Tuning an antibody against a Lachnospiraceae CXXX repeat peptide modification system protein

The starting design is an antibody Fv, a pair of heavy-chain and light-chain variable domains, sitting across a largely helical face of a CXXX repeat peptide modification system protein from Lachnospiraceae. Every structure and binding effect described here is computed, not measured.

The target, possibly one domain of the full protein: MKQINLKSISVEESKEVEKIYEDLNTSKVLFKLLATSDKEYIRNELLYCDIKKDYEIAQKKYSNWWSDIVERYGLDKSKQQEYVVDFNSHVIFKFQE

The starting design: VH: QVQLVQSGAEVKKPGSSVKVSCKASGYSFTKSTLHWVRQAPGQGLEWMGWIYARFSITQYNEKFKGRVTITADKSTSTAYMELSSLRSEDTAVYYCARLNTGLDYWGQGTTVTVSS VL: DIQMTQSPSSLSASVGDRVTITCKASQNVGDFFAWYQQKPGKAPKSLISSESPFHSGVPSRFSGSGSGTDFTLTISSLQPEDFATYFCQQYYSFPVTFGQGTKVEIK

Residues are numbered sequentially along each chain, not by an antibody scheme. At the centre, the third heavy-chain loop lies against a target helix. Heavy-chain R98 forms a salt bridge with target E22, heavy-chain N100 hydrogen bonds to target T26 and the E22 backbone, and heavy-chain L99 rests on target V29 and L33.

To one side, heavy-chain Y52, F55 and I57 cover a hydrophobic patch that includes target L30, I42 and L47. To the other, light-chain F32, Y91, Y92 and F94 gather around target V29, K32 and L33, while light-chain F54 reaches the target's strands. Each candidate is compared with the parent sequence, meaning the best design so far.

In our computational screen, heavy-chain W50Y is predicted to leave binding about unchanged. Tryptophan and tyrosine both just graze target L34 from the second heavy-chain loop, so the smaller ring seems to have little to gain or lose. The parent sequence keeps its tryptophan.

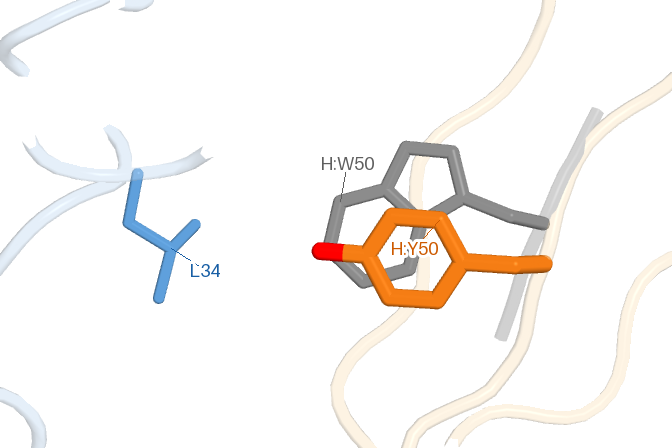
Heavy-chain W50Y beside target L34, with the old side chain in gray, the new one in orange and the target in blue. In every panel, a dashed line is a polar contact in that particular model; the text follows the consensus of the predictions, so the two can differ.

For heavy-chain R98K/light-chain Y91G, the computed verdict is detrimental. In the parent sequence, the arginine pairs with target E22 and the tyrosine leans on target V29. Lysine keeps the charge but changes its reach, and glycine removes the ring altogether. Either could be costly, but the candidate cannot be placed reliably on the target and the two effects cannot be separated. Both mutations are dropped.

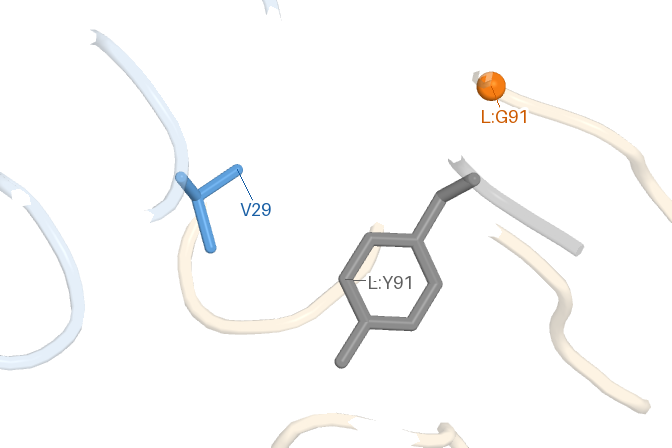
Light-chain Y91G with target V29.

Carrying heavy-chain Y52N/N100D, the antibody is expected to bind more weakly than the parent sequence. The first mutation removes a ring that covers target L30 and L47. The second puts a negative charge where asparagine sits against target E22, itself negative. Lost packing and charge repulsion are both plausible causes, though there is no dependable structure to check them against. Neither mutation is kept.

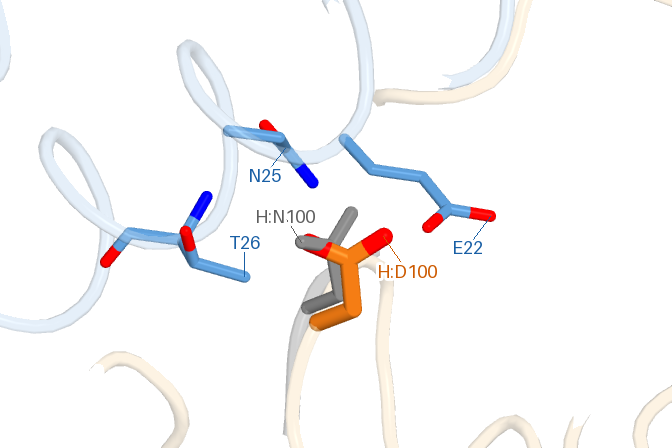
Heavy-chain N100D with target E22, N25 and T26.

Per the model, binding after light-chain F54H moves neither up nor down. Phenylalanine in the second light-chain loop lies against target V84 and F93, whereas the more polar histidine finds no lasting partner. That suggests this contact with the strands contributes little. The parent sequence stands.

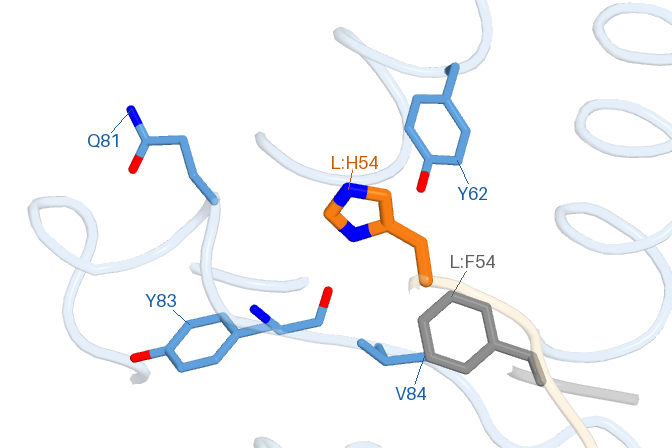
Light-chain F54H, with the old binder laid onto the new pose, near target Y62, Q81, Y83 and V84.

The light-chain S93F mutant looks like a wash in the prediction. Serine in the third light-chain loop only brushes target T36, and phenylalanine settles on nothing. Elsewhere, heavy-chain T33 picks up target L30, while heavy-chain I57 lets go of target I42 and light-chain Y91 leaves target V29. A large hydrophobic group presumably needs a surface to bury against, and this one is not retained.

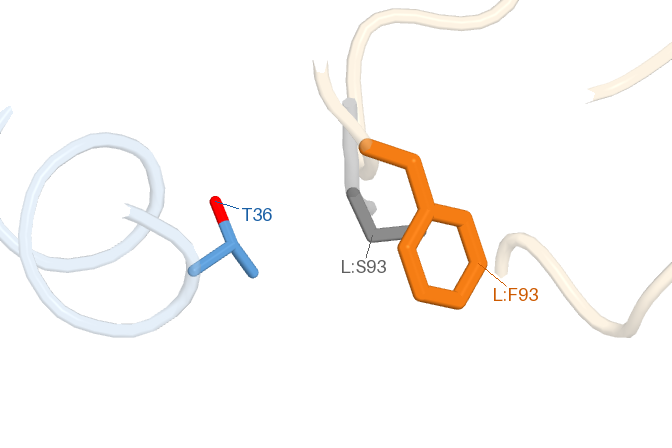
Light-chain S93F with target T36.

In the screen, heavy-chain S32W is predicted to weaken binding. The serine, in the first heavy-chain loop, sits at the fringe of target T26. Tryptophan may be too bulky so close to the central hydrogen bonds, although the candidate's placement is too uncertain to show a clash. Serine stays for the next candidate.

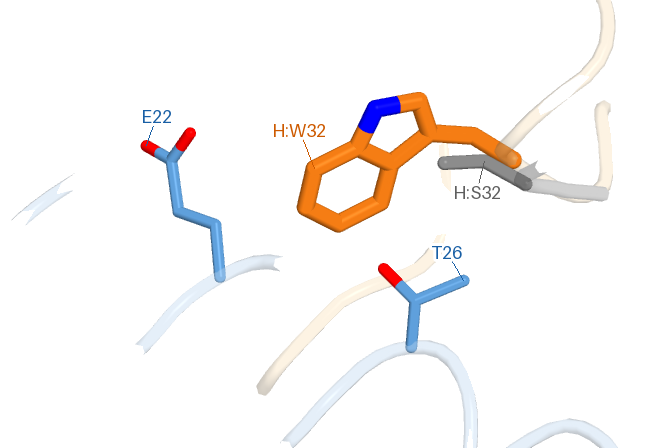
Heavy-chain S32W with target E22 and T26.

For light-chain S56T/Y92S, the modelled verdict is inconsequential. Threonine skims target N88 just as serine does. At light-chain position 92, serine still hydrogen bonds to target K32 but gives up the ring's packing against it, and light-chain F54 also slips off target F93. The tyrosine ring appears dispensable in this pairing, but the parent sequence is unchanged.

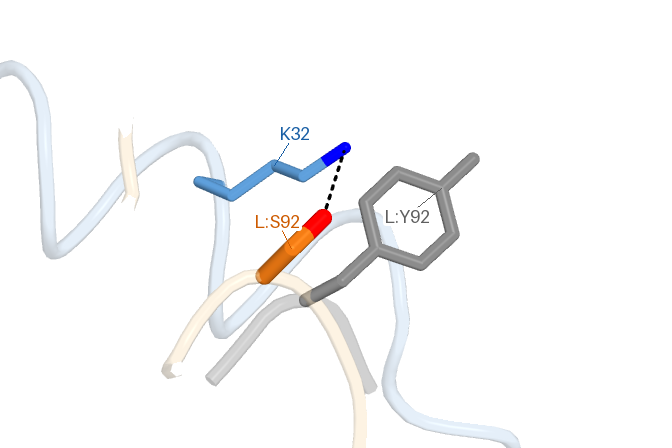
Light-chain Y92S with target K32.

Carrying light-chain F32W, the antibody is predicted to bind more strongly than the parent sequence. Phenylalanine in the first light-chain loop covers target V29 and K32, and tryptophan extends that coverage to target K28. Lysines have long hydrocarbon stems, which probably suit the broader ring. Heavy-chain W50 also gains contact with target L33, while light-chain Y91 loses target V29. This candidate becomes the parent sequence.

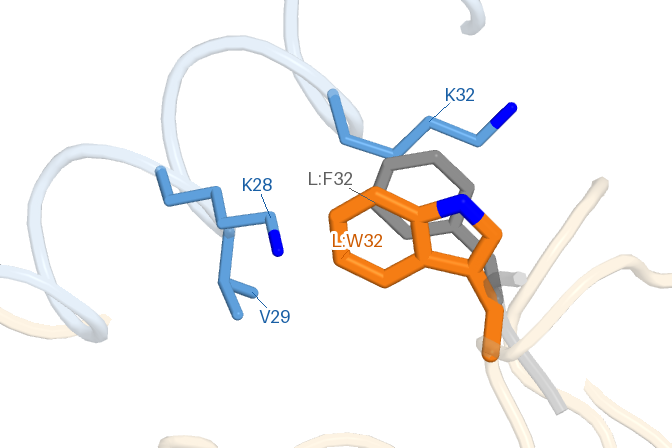
Light-chain F32W with target K28, V29 and K32.

Modelled binding after heavy-chain S32A holds level. Alanine, like serine, hardly reaches target T26, so the serine hydroxyl seems to do little for the interface. The mutation is not carried forward.

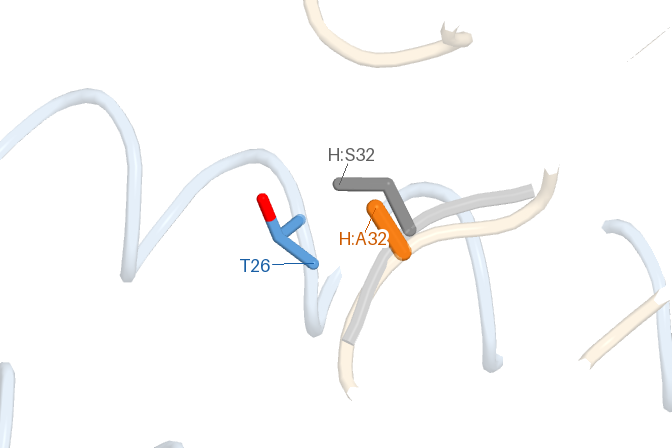
Heavy-chain S32A with target T26.

The heavy-chain Y52H mutant looks like a draw in predicted binding. In the current parent sequence the tyrosine rests on target L30, and histidine touches both L30 and L47. Heavy-chain F55 gains target L46, but heavy-chain R54 loses a salt bridge to target D54. These shifts may offset each other, and tyrosine stays.

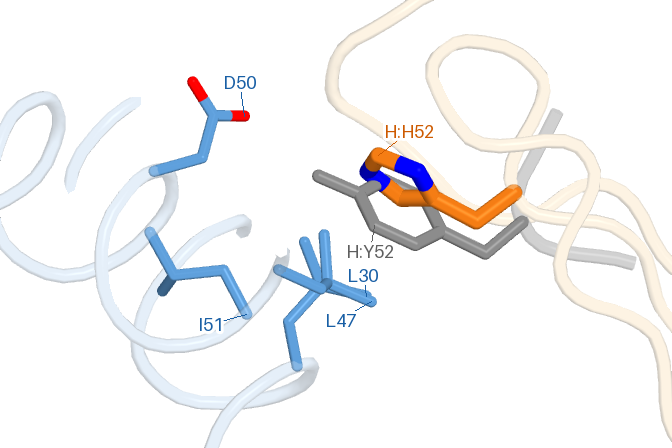
Heavy-chain Y52H with target L30, L47, D50 and I51.

Our screen predicts that heavy-chain L103F leaves binding much as it is. Although this position belongs to the central heavy-chain loop, neither side chain makes sustained contact with the target, which may be why the extra bulk goes unnoticed. Leucine remains.

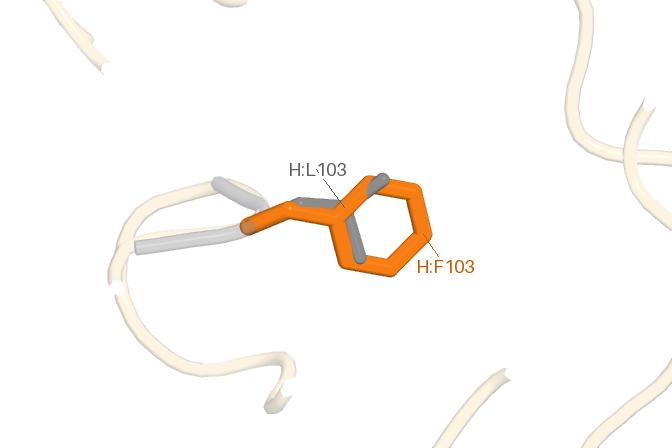
Heavy-chain L103F, with no target residue close enough to draw.

For light-chain F54L, the computed verdict is no real change. Here phenylalanine lies on target V84, D86 and F93, while leucine merely grazes target F87 and N88. Heavy-chain R98 also loses its packing on target E22, and light-chain E51 its backbone hydrogen bond to target Y21. As with histidine, giving up the phenylalanine's contacts seems to cost little. The parent sequence stays as it is.

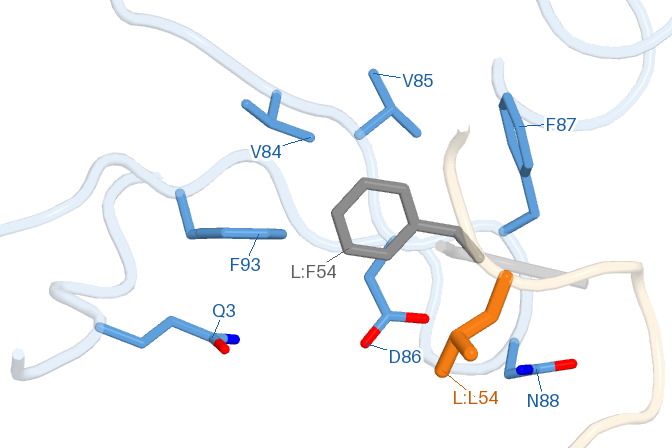
Light-chain F54L with target Q3, V84 through N88, and F93.

With heavy-chain S32I/F55Y, the antibody is expected to be a stronger binder than the parent sequence. Isoleucine reaches target E22, where serine only brushed target T26. Tyrosine preserves the ring contact with target L47 and adds a hydrogen bond to target D50, a natural fit where a hydrophobic patch meets an acidic edge. Some packing is lost, between heavy-chain R98 and target E22 and between light-chain W32 and target K28. Neither mutation can be credited alone, and both join the parent sequence.

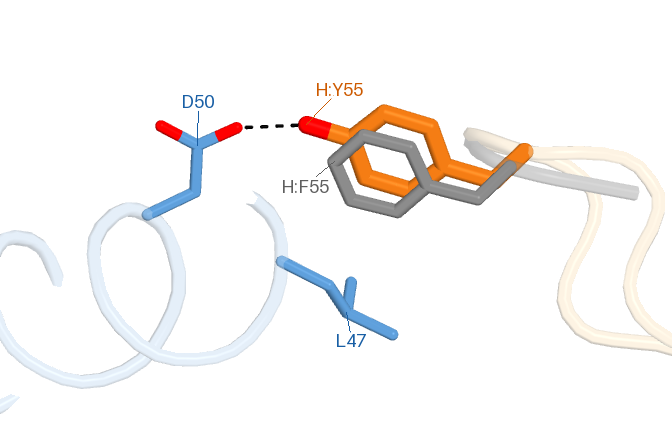
Heavy-chain F55Y with target L47 and D50.

Per the model, heavy-chain T33L moves binding upward. The threonine touches target L33, and the new leucine lies against target L30 instead. A longer, fully hydrophobic side chain probably suits this leucine-rich surface better.

The surrounding contacts shift too. Heavy-chain T101 gains a hydrogen bond to target N25, light-chain W32 regains target K28, and light-chain Y92 meets target T36. Heavy-chain I57, Q59 and L99 release target L34, S37 and L33, respectively. The benefit may therefore come partly from a resettling of the interface. The mutation is carried forward.

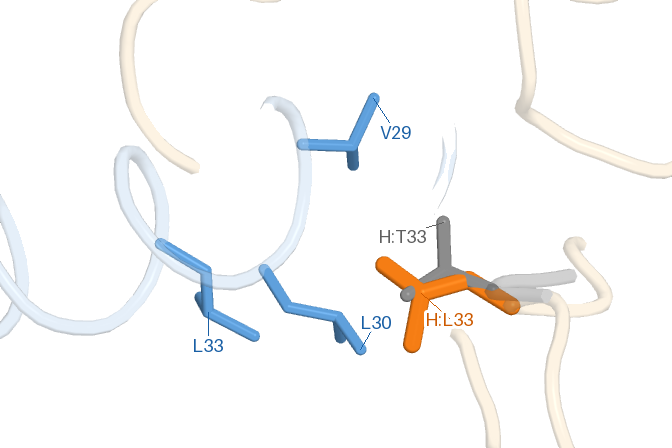
Heavy-chain T33L with target V29, L30 and L33.

The light-chain V96S mutant looks like an improvement in predicted binding. Neither valine nor serine holds a contact with the target from this spot in the third light-chain loop, and the only change elsewhere is that heavy-chain T101 trades its hydrogen bond to target N25 for packing. The contacts do not explain the gain. Serine enters the parent sequence.

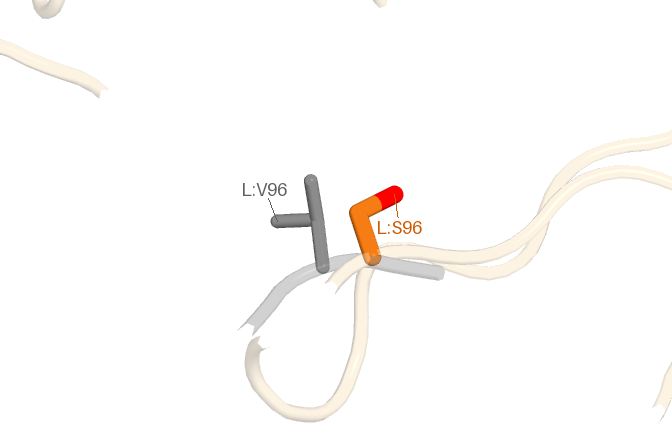
Light-chain V96S, with no target residue near enough to show.

In our computational screen, heavy-chain I32H is predicted to weaken binding. Isoleucine now spans target E22 and T26, and histidine keeps only T26. Farther away, light-chain F54 loses target D86 and F95, and light-chain S56 loses a hydrogen bond to target D86. Together with the tryptophan result, this suggests that rings fit the position less well than small or aliphatic side chains. Isoleucine stays.

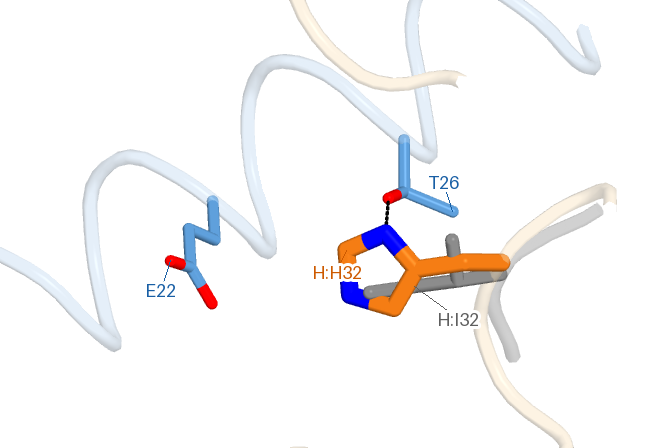
Heavy-chain I32H with target E22 and T26.

The best design combines heavy-chain S32I/T33L/F55Y with light-chain F32W/V96S. It is predicted to be far better than the start, and its interface is modelled with confidence.

The final design: VH: QVQLVQSGAEVKKPGSSVKVSCKASGYSFTKILLHWVRQAPGQGLEWMGWIYARYSITQYNEKFKGRVTITADKSTSTAYMELSSLRSEDTAVYYCARLNTGLDYWGQGTTVTVSS VL: DIQMTQSPSSLSASVGDRVTITCKASQNVGDWFAWYQQKPGKAPKSLISSESPFHSGVPSRFSGSGSGTDFTLTISSLQPEDFATYFCQQYYSFPSTFGQGTKVEIK

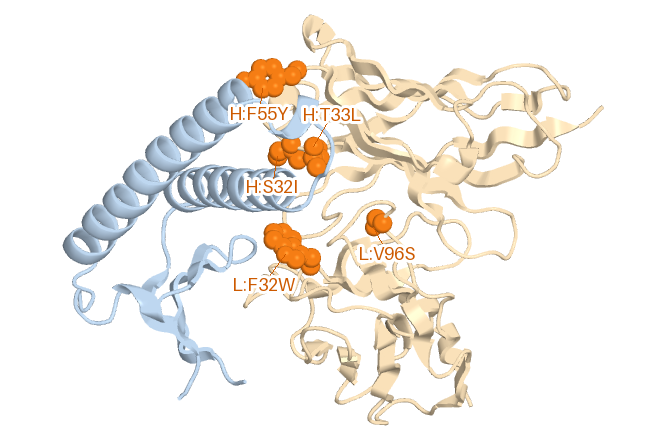
The whole final complex, with the target in pale blue, the binder in pale orange and the side chains that differ from the start as orange spheres.

Against this target, the predictions favor hydrophobic cover over the helical stretch from K28 to L33. That means a broad tryptophan at light-chain 32, across target K28, V29 and K32, and a leucine at heavy-chain 33 against target L30, with heavy-chain W50, Y52 and L99 and light-chain F94 filling in around them. They also favor isoleucine at heavy-chain 32 together with a hydrogen-bonding tyrosine at heavy-chain 55, and, for unclear reasons, serine at light-chain 96.

Around that core, the favored design meets charged and polar residues with complementary ones. Heavy-chain R98 and a neutral N100 engage target E22, with N100 also bonding to target T26. Heavy-chain K31 and R54 pair with target D54, and light-chain E51 with target K28. The contact from light-chain 54 to the strands appears more forgiving, and added bulk at light-chain 93 or heavy-chain 103 brings no predicted gain. The changes to avoid are rings at heavy-chain 32 and the paired mutations that alter heavy-chain R98 or N100 while stripping an aromatic side chain from the hydrophobic patch.